The target, an IclR family transcriptional regulator from Desulfobacter hydrogenophilus: MAIIRFLSEQRQPVPGVEVARAVSIPSGTAMCHLVTLEDDRMVRRVGEHWELGDGMAILWARRKSQIESGIDRMKTNLSDIGA

The starting binder, a nanobody: QVQLQESGGGLVQAGGSLRLSCAASGRTSSIRAMGWFRQAPGKEREFVATIGWRGGSTYYTDSVKGRFTISRDNAKNTVYLQMNSLKPDDTAVYYCAAFRLYFDDDDNLVLEEYWGQGTQVTVSS

The site centers on a target helix that runs through G28, M31, C32, H33, V35, T36 and L37 and ends in the acidic trio E38, D39 and D40, with R45 and W50 on strands nearby. The binder meets it with all three CDRs and with framework residues F37 and F47. Numbering is sequential along each chain, not by an antibody scheme. All structures and binding effects here are computed, not measured. Each design is built on, and compared with, the best so far, which I call the template.

We begin in CDR3 with L to Q at position 101, where the leucine rests against the target's L37 and D40. The binder bearing this swap is predicted to engage the target far less tightly than the template does. It finds no reliable placement, perhaps because an amide is a poor partner for the nonpolar L37.

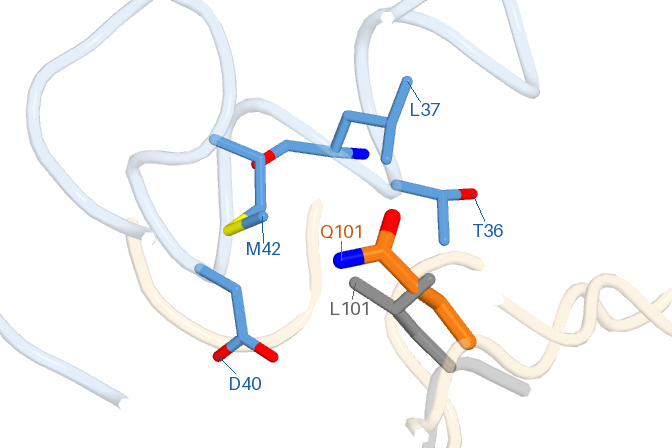
L to Q at position 101, laid onto the template's pose near target T36, L37, D40 and M42, with the old side chain gray, the new one orange and the target blue. Dashes in these pictures mark polar contacts in a single prediction; the text follows the consensus of the predictions, so the two can differ.

Next is G to N at position 55 in CDR2, where the glycine backbone hydrogen-bonds to the target's D39. As a result, predicted affinity increases, and this becomes the template. The asparagine keeps the backbone bond and lays its side chain against D39, probably adding contact without adding charge.

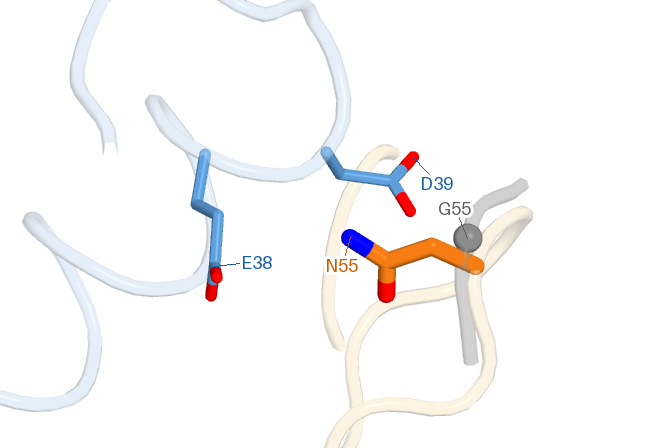
G to N at position 55, with target E38 and D39.

In CDR1, R to S at position 32 replaces an arginine that lies along the target's T36, D39 and D40 and forms a salt bridge with D40. The modelled interaction is much weaker than the template's. The binder has no dependable pose, and serine presumably lacks both the reach and the charge for this acidic patch.

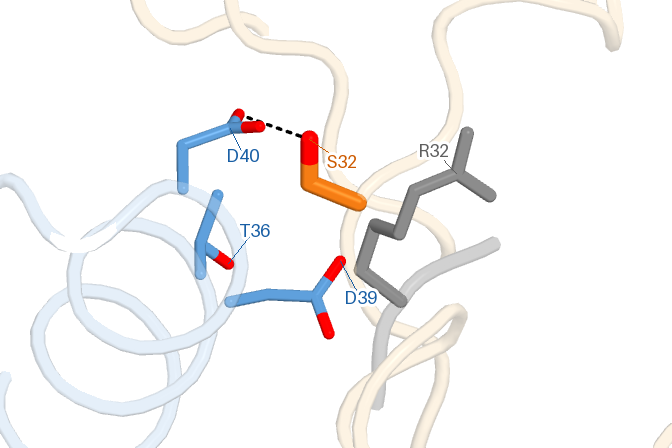
R to S at position 32, with target T36, D39 and D40.

G to L at position 52 changes a CDR2 glycine that only grazes the target's V35 and D39. From what the model says, the swap likely diminishes binding sharply. No convincing complex emerges. I suspect there is no room for a side chain, or that the loop needs glycine's backbone freedom.

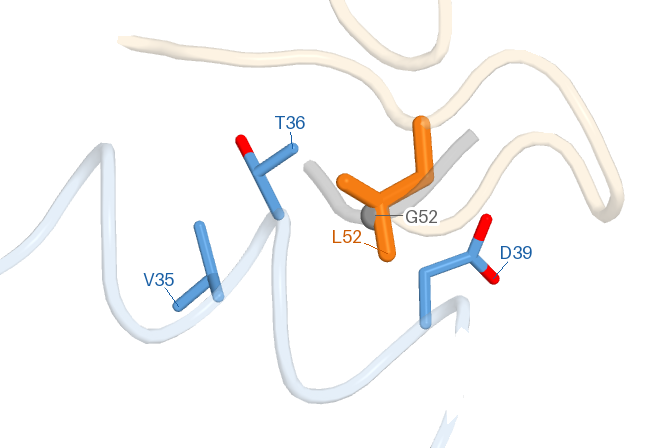
G to L at position 52, with target V35, T36 and D39.

The next design combines R to H at position 32, N to V at 55, S to Y at 57 and L to G at 111. On the target, the arginine pairs with D40, the asparagine holds D39, the serine brushes V35 and E38, and the leucine covers M1, H33 and T36. This binder is predicted to engage far less tightly, and its placement is uncertain. Losing the arginine again could be enough, but the swaps cannot be separated.

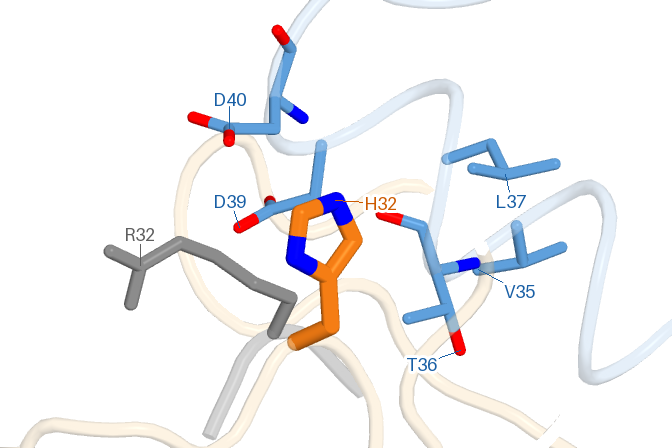
R to H at position 32, laid onto the template's pose, with target V35, T36, L37, D39 and D40.

N to D at position 55 changes the asparagine lying against the target's D39. Predicted affinity falls steeply. The backbone hydrogen bond survives, but a negative charge now sits close to the target's E38 and D39. Since the two side chains are nearly the same shape, repulsion is the likely cause.

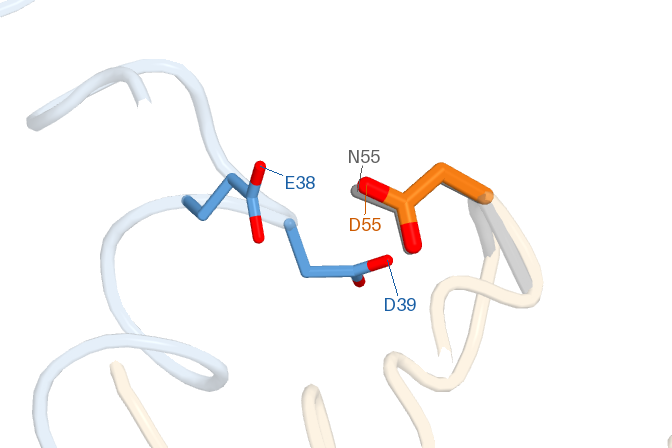
N to D at position 55, with target E38 and D39.

With L to N at position 101, we replace a leucine that in this template touches the target's T36, L37 and D40. The computed interaction is far weaker, with no settled pose. Both amides have now fared alike, which suggests that leucine's nonpolar surface is what counts.

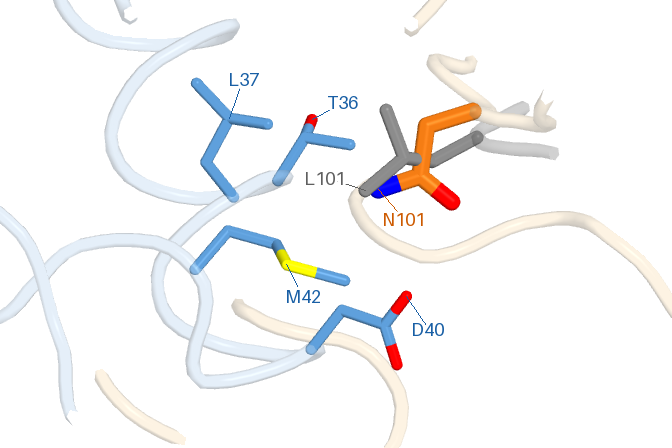
L to N at position 101, with target T36, L37, D40 and M42.

A CDR2 design brings T to S at position 50, G to R at 52, S to M at 57 and T to E at 58. The binder's T50 sits on the target's C32 and V35, G52 and S57 skim the helix, and T58 has no steady partner. The model says these swaps likely diminish binding greatly, and it cannot place the binder with confidence. Bulk at 52 is again a suspect, though not isolated here.

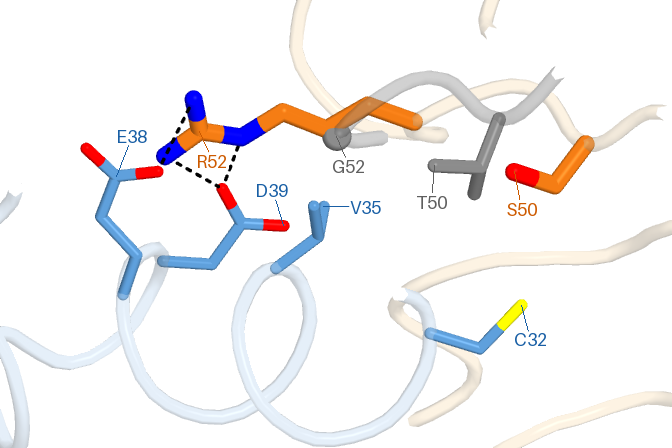
G to R at position 52 and T to S at 50, with target C32, V35, E38 and D39.

F to M at position 99 replaces a CDR3 ring that lies over the target's C32, H33 and T36. The binder bearing methionine is predicted to hold the target much less tightly. The pose becomes unreliable, so a flexible nonpolar chain seems no substitute for a flat, rigid ring.

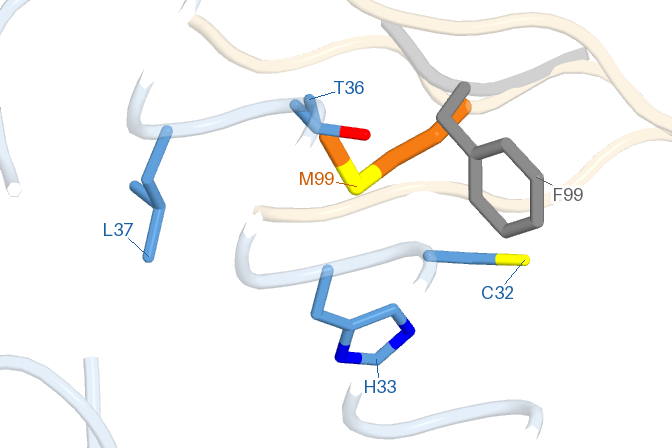
F to M at position 99, laid onto the template's pose, with target C32, H33, T36 and L37.

F to Y at position 99 alters the same ring over the same residues. Predicted affinity increases, and the tyrosine is carried forward. It keeps the phenylalanine's partners. Elsewhere, the binder's S57 gains hydrogen bonds to the target's E38 and R45, and the backbone of T58 gains one to R45, while F103 leaves the target's M42. The binder may settle a little differently, but the local contacts do not explain the gain.

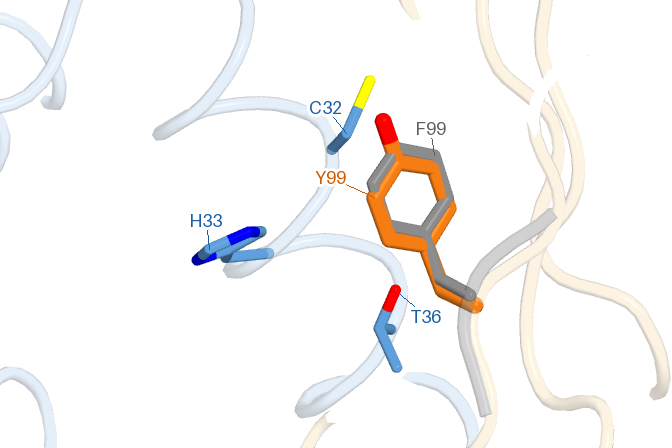
F to Y at position 99, with target C32, H33 and T36.

R to F at position 54 replaces a CDR2 arginine that forms salt bridges with the target's D39 and D40 and hydrogen-bonds to the D39 backbone. The modelled interaction is far weaker than the template's. Phenylalanine still touches D39 and keeps its own backbone bond, but the arginine's polar links vanish, and the binder's E113 lets go of the target's H33. A new salt bridge from binder D107 to target R63 apparently cannot compensate.

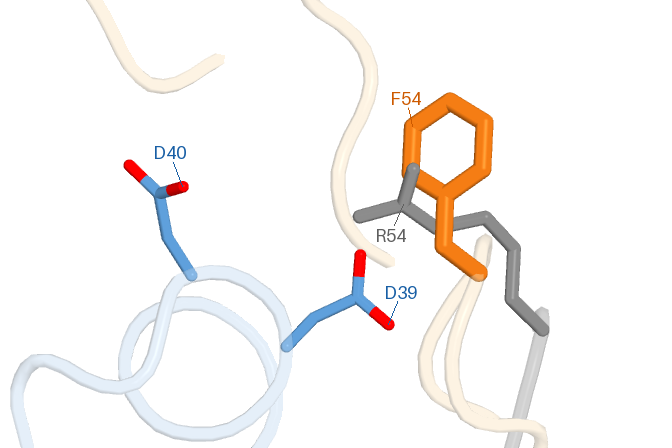
R to F at position 54, with target D39 and D40.

Then come S to R at position 57, T to A at 58, D to N at 106 and L to I at 111. The serine bonds to the target's E38 and R45, the threonine backbone to R45, the aspartate has no steady contact, and the leucine covers M1, H33 and T36. From what the model says, the set likely enhances binding, and all four swaps enter the template.

The binder's R57 forms a salt bridge with E38 and I111 additionally reaches L37, while A58 and N106 have no steady partners. Binder F47 picks up target M31, and Y59 picks up V35 and a hydrogen bond to E38. Better charge pairing and nonpolar fit are both plausible, but no single swap can take the credit.

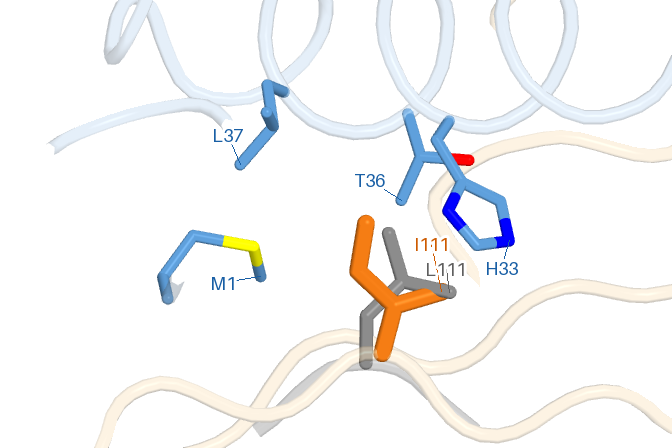
L to I at position 111, with target M1, H33, T36 and L37.

Another design makes W to R at position 53, R to W at 57, L to T at 101 and I to T at 111. The tryptophan backbone bonds to the target's D39, the arginine pairs with E38, and both aliphatic residues touch L37, among others. This binder is predicted to engage much less tightly. R53 keeps the backbone bond and T101 hydrogen-bonds to D40, but W57 finds no steady partner and T111 retains only H33. The lost salt bridge and nonpolar contact probably outweigh scattered gains, such as binder L109 reaching target L37.

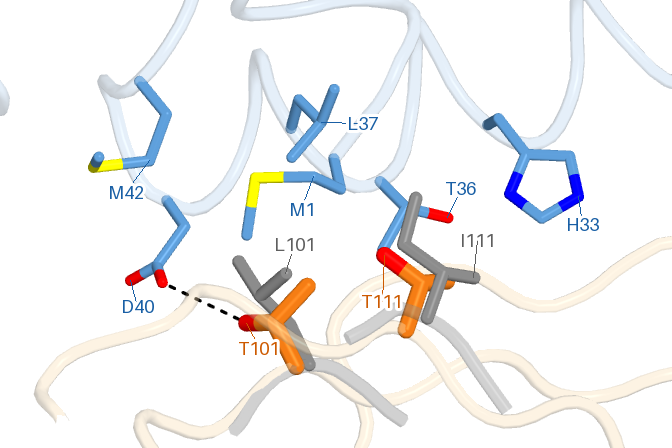
I to T at position 111 and L to T at 101, with target M1, H33, T36, L37, D40 and M42.

I to Q at position 111 changes only the residue covering the target's M1, H33, T36 and L37. Predicted affinity decreases, and isoleucine stays. Glutamine keeps all those partners except L37, and the bond from binder E113 to H33 is lost, though R32 and F103 gain some contact. This partly nonpolar patch seems to prefer an aliphatic side chain.

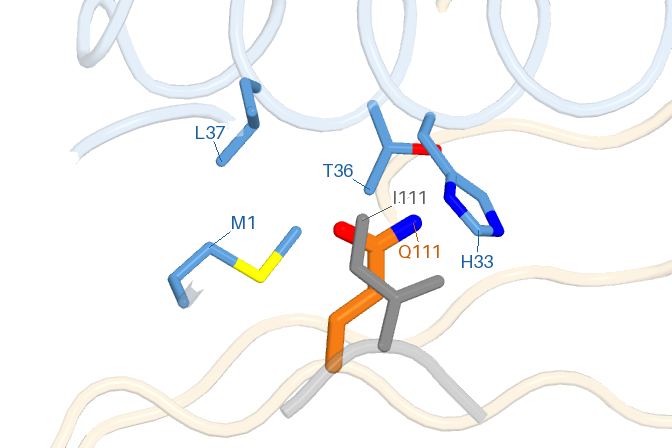
I to Q at position 111, with target M1, H33, T36 and L37.

R to K at position 57 exchanges the partner of the target's E38. The computed interaction roughly matches the template's, so arginine is retained. Lysine makes the same salt bridge, suggesting that either long, positive side chain serves.

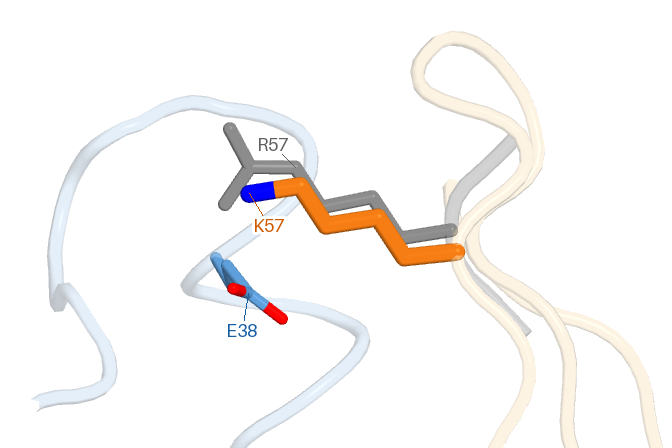
R to K at position 57, with target E38.

Next are N to Y at position 55, Y to A at 99, L to Y at 109 and I to V at 111. On the target, the old residues touch, respectively, D39, the patch around C32, M1, and the stretch around T36. The model indicates that binding is likely much diminished, and offers no trustworthy pose. Removing the ring at 99 fits the methionine result, though the other swaps may contribute.

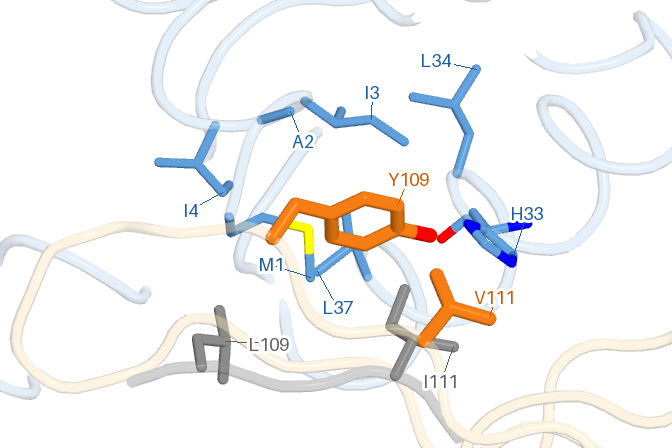
L to Y at position 109 and I to V at 111, laid onto the template's pose, with target residues including M1, H33 and L37.

We then have A to I at position 33, T to Y at 50, and Y to F at both 59 and 99. The alanine and threonine flank the target's V35, Y59 spans M31, V35, R45 and W50 while bonding to E38, and Y99 covers C32, H33 and T36. The binder is predicted to engage far less tightly, with no clear placement. Phenylalanine was tolerated at 99 earlier, so crowding at 33 and 50 or the lost hydroxyl at 59 seems the likelier cause.

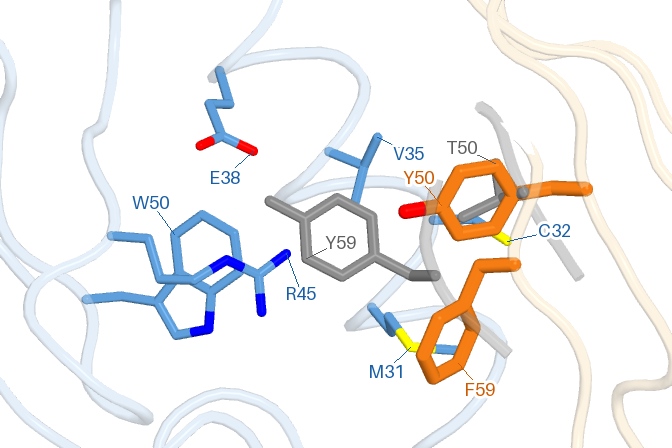
Y to F at position 59 and T to Y at 50, with target M31, C32, V35, E38, R45 and W50.

Another combination is T to I at position 50, N to T at 55, Y to H at 59 and L to G at 109. The old residues touch, respectively, the target's C32 and V35, D39, the surface from M31 to W50, and M1. Predicted affinity drops a long way. I50 keeps its partners and T55 adds a hydrogen bond to D39, but H59 holds only M31 and G109 hardly reaches M1. Binder A33, F37 and F47 also lose contacts, and R57 ends up near the like-charged target R45. The smaller ring at 59 may be central, though it is not tested alone.

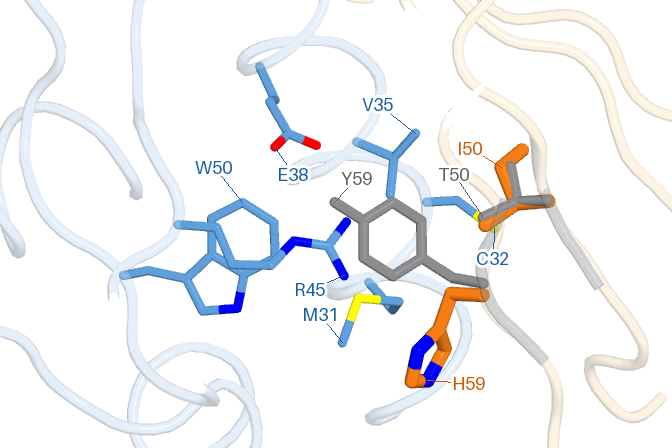
Y to H at position 59 and T to I at 50, with target M31, C32, V35, E38, R45 and W50.

The best design overall carries G to N at position 55, S to R at 57, T to A at 58, F to Y at 99, D to N at 106 and L to I at 111. It is predicted to bind far better than the start, with a confidently modelled interface.

Its sequence: QVQLQESGGGLVQAGGSLRLSCAASGRTSSIRAMGWFRQAPGKEREFVATIGWRNGRAYYTDSVKGRFTISRDNAKNTVYLQMNSLKPDDTAVYYCAAYRLYFDDNDNLVIEEYWGQGTQVTVSS

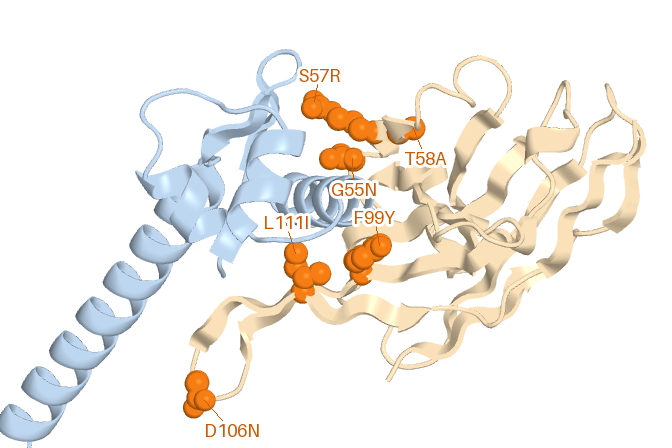
The final complex, with the target pale blue, the binder pale orange and the side chains that differ from the start as orange spheres.

For this target, the predictions favor positive charge facing the acidic end of the helix: arginine at binder positions 32 and 54 for D39 and D40, and arginine or lysine at 57 for E38. At 55 they favor neutral asparagine against D39. Along the helix they favor an aromatic ring at 99, preferably tyrosine, with leucine at 101 and an aliphatic residue such as isoleucine at 111 around T36 and L37. The favored design also retains A33, F37, F47, T50 and Y59 against the target's surface from G28 to T36, although none of these is tested singly. The predictions argue against negative charge at 55, bulk at 52, polar side chains at 101 and 111, and giving up the arginines at 32 and 54 or the ring at 99.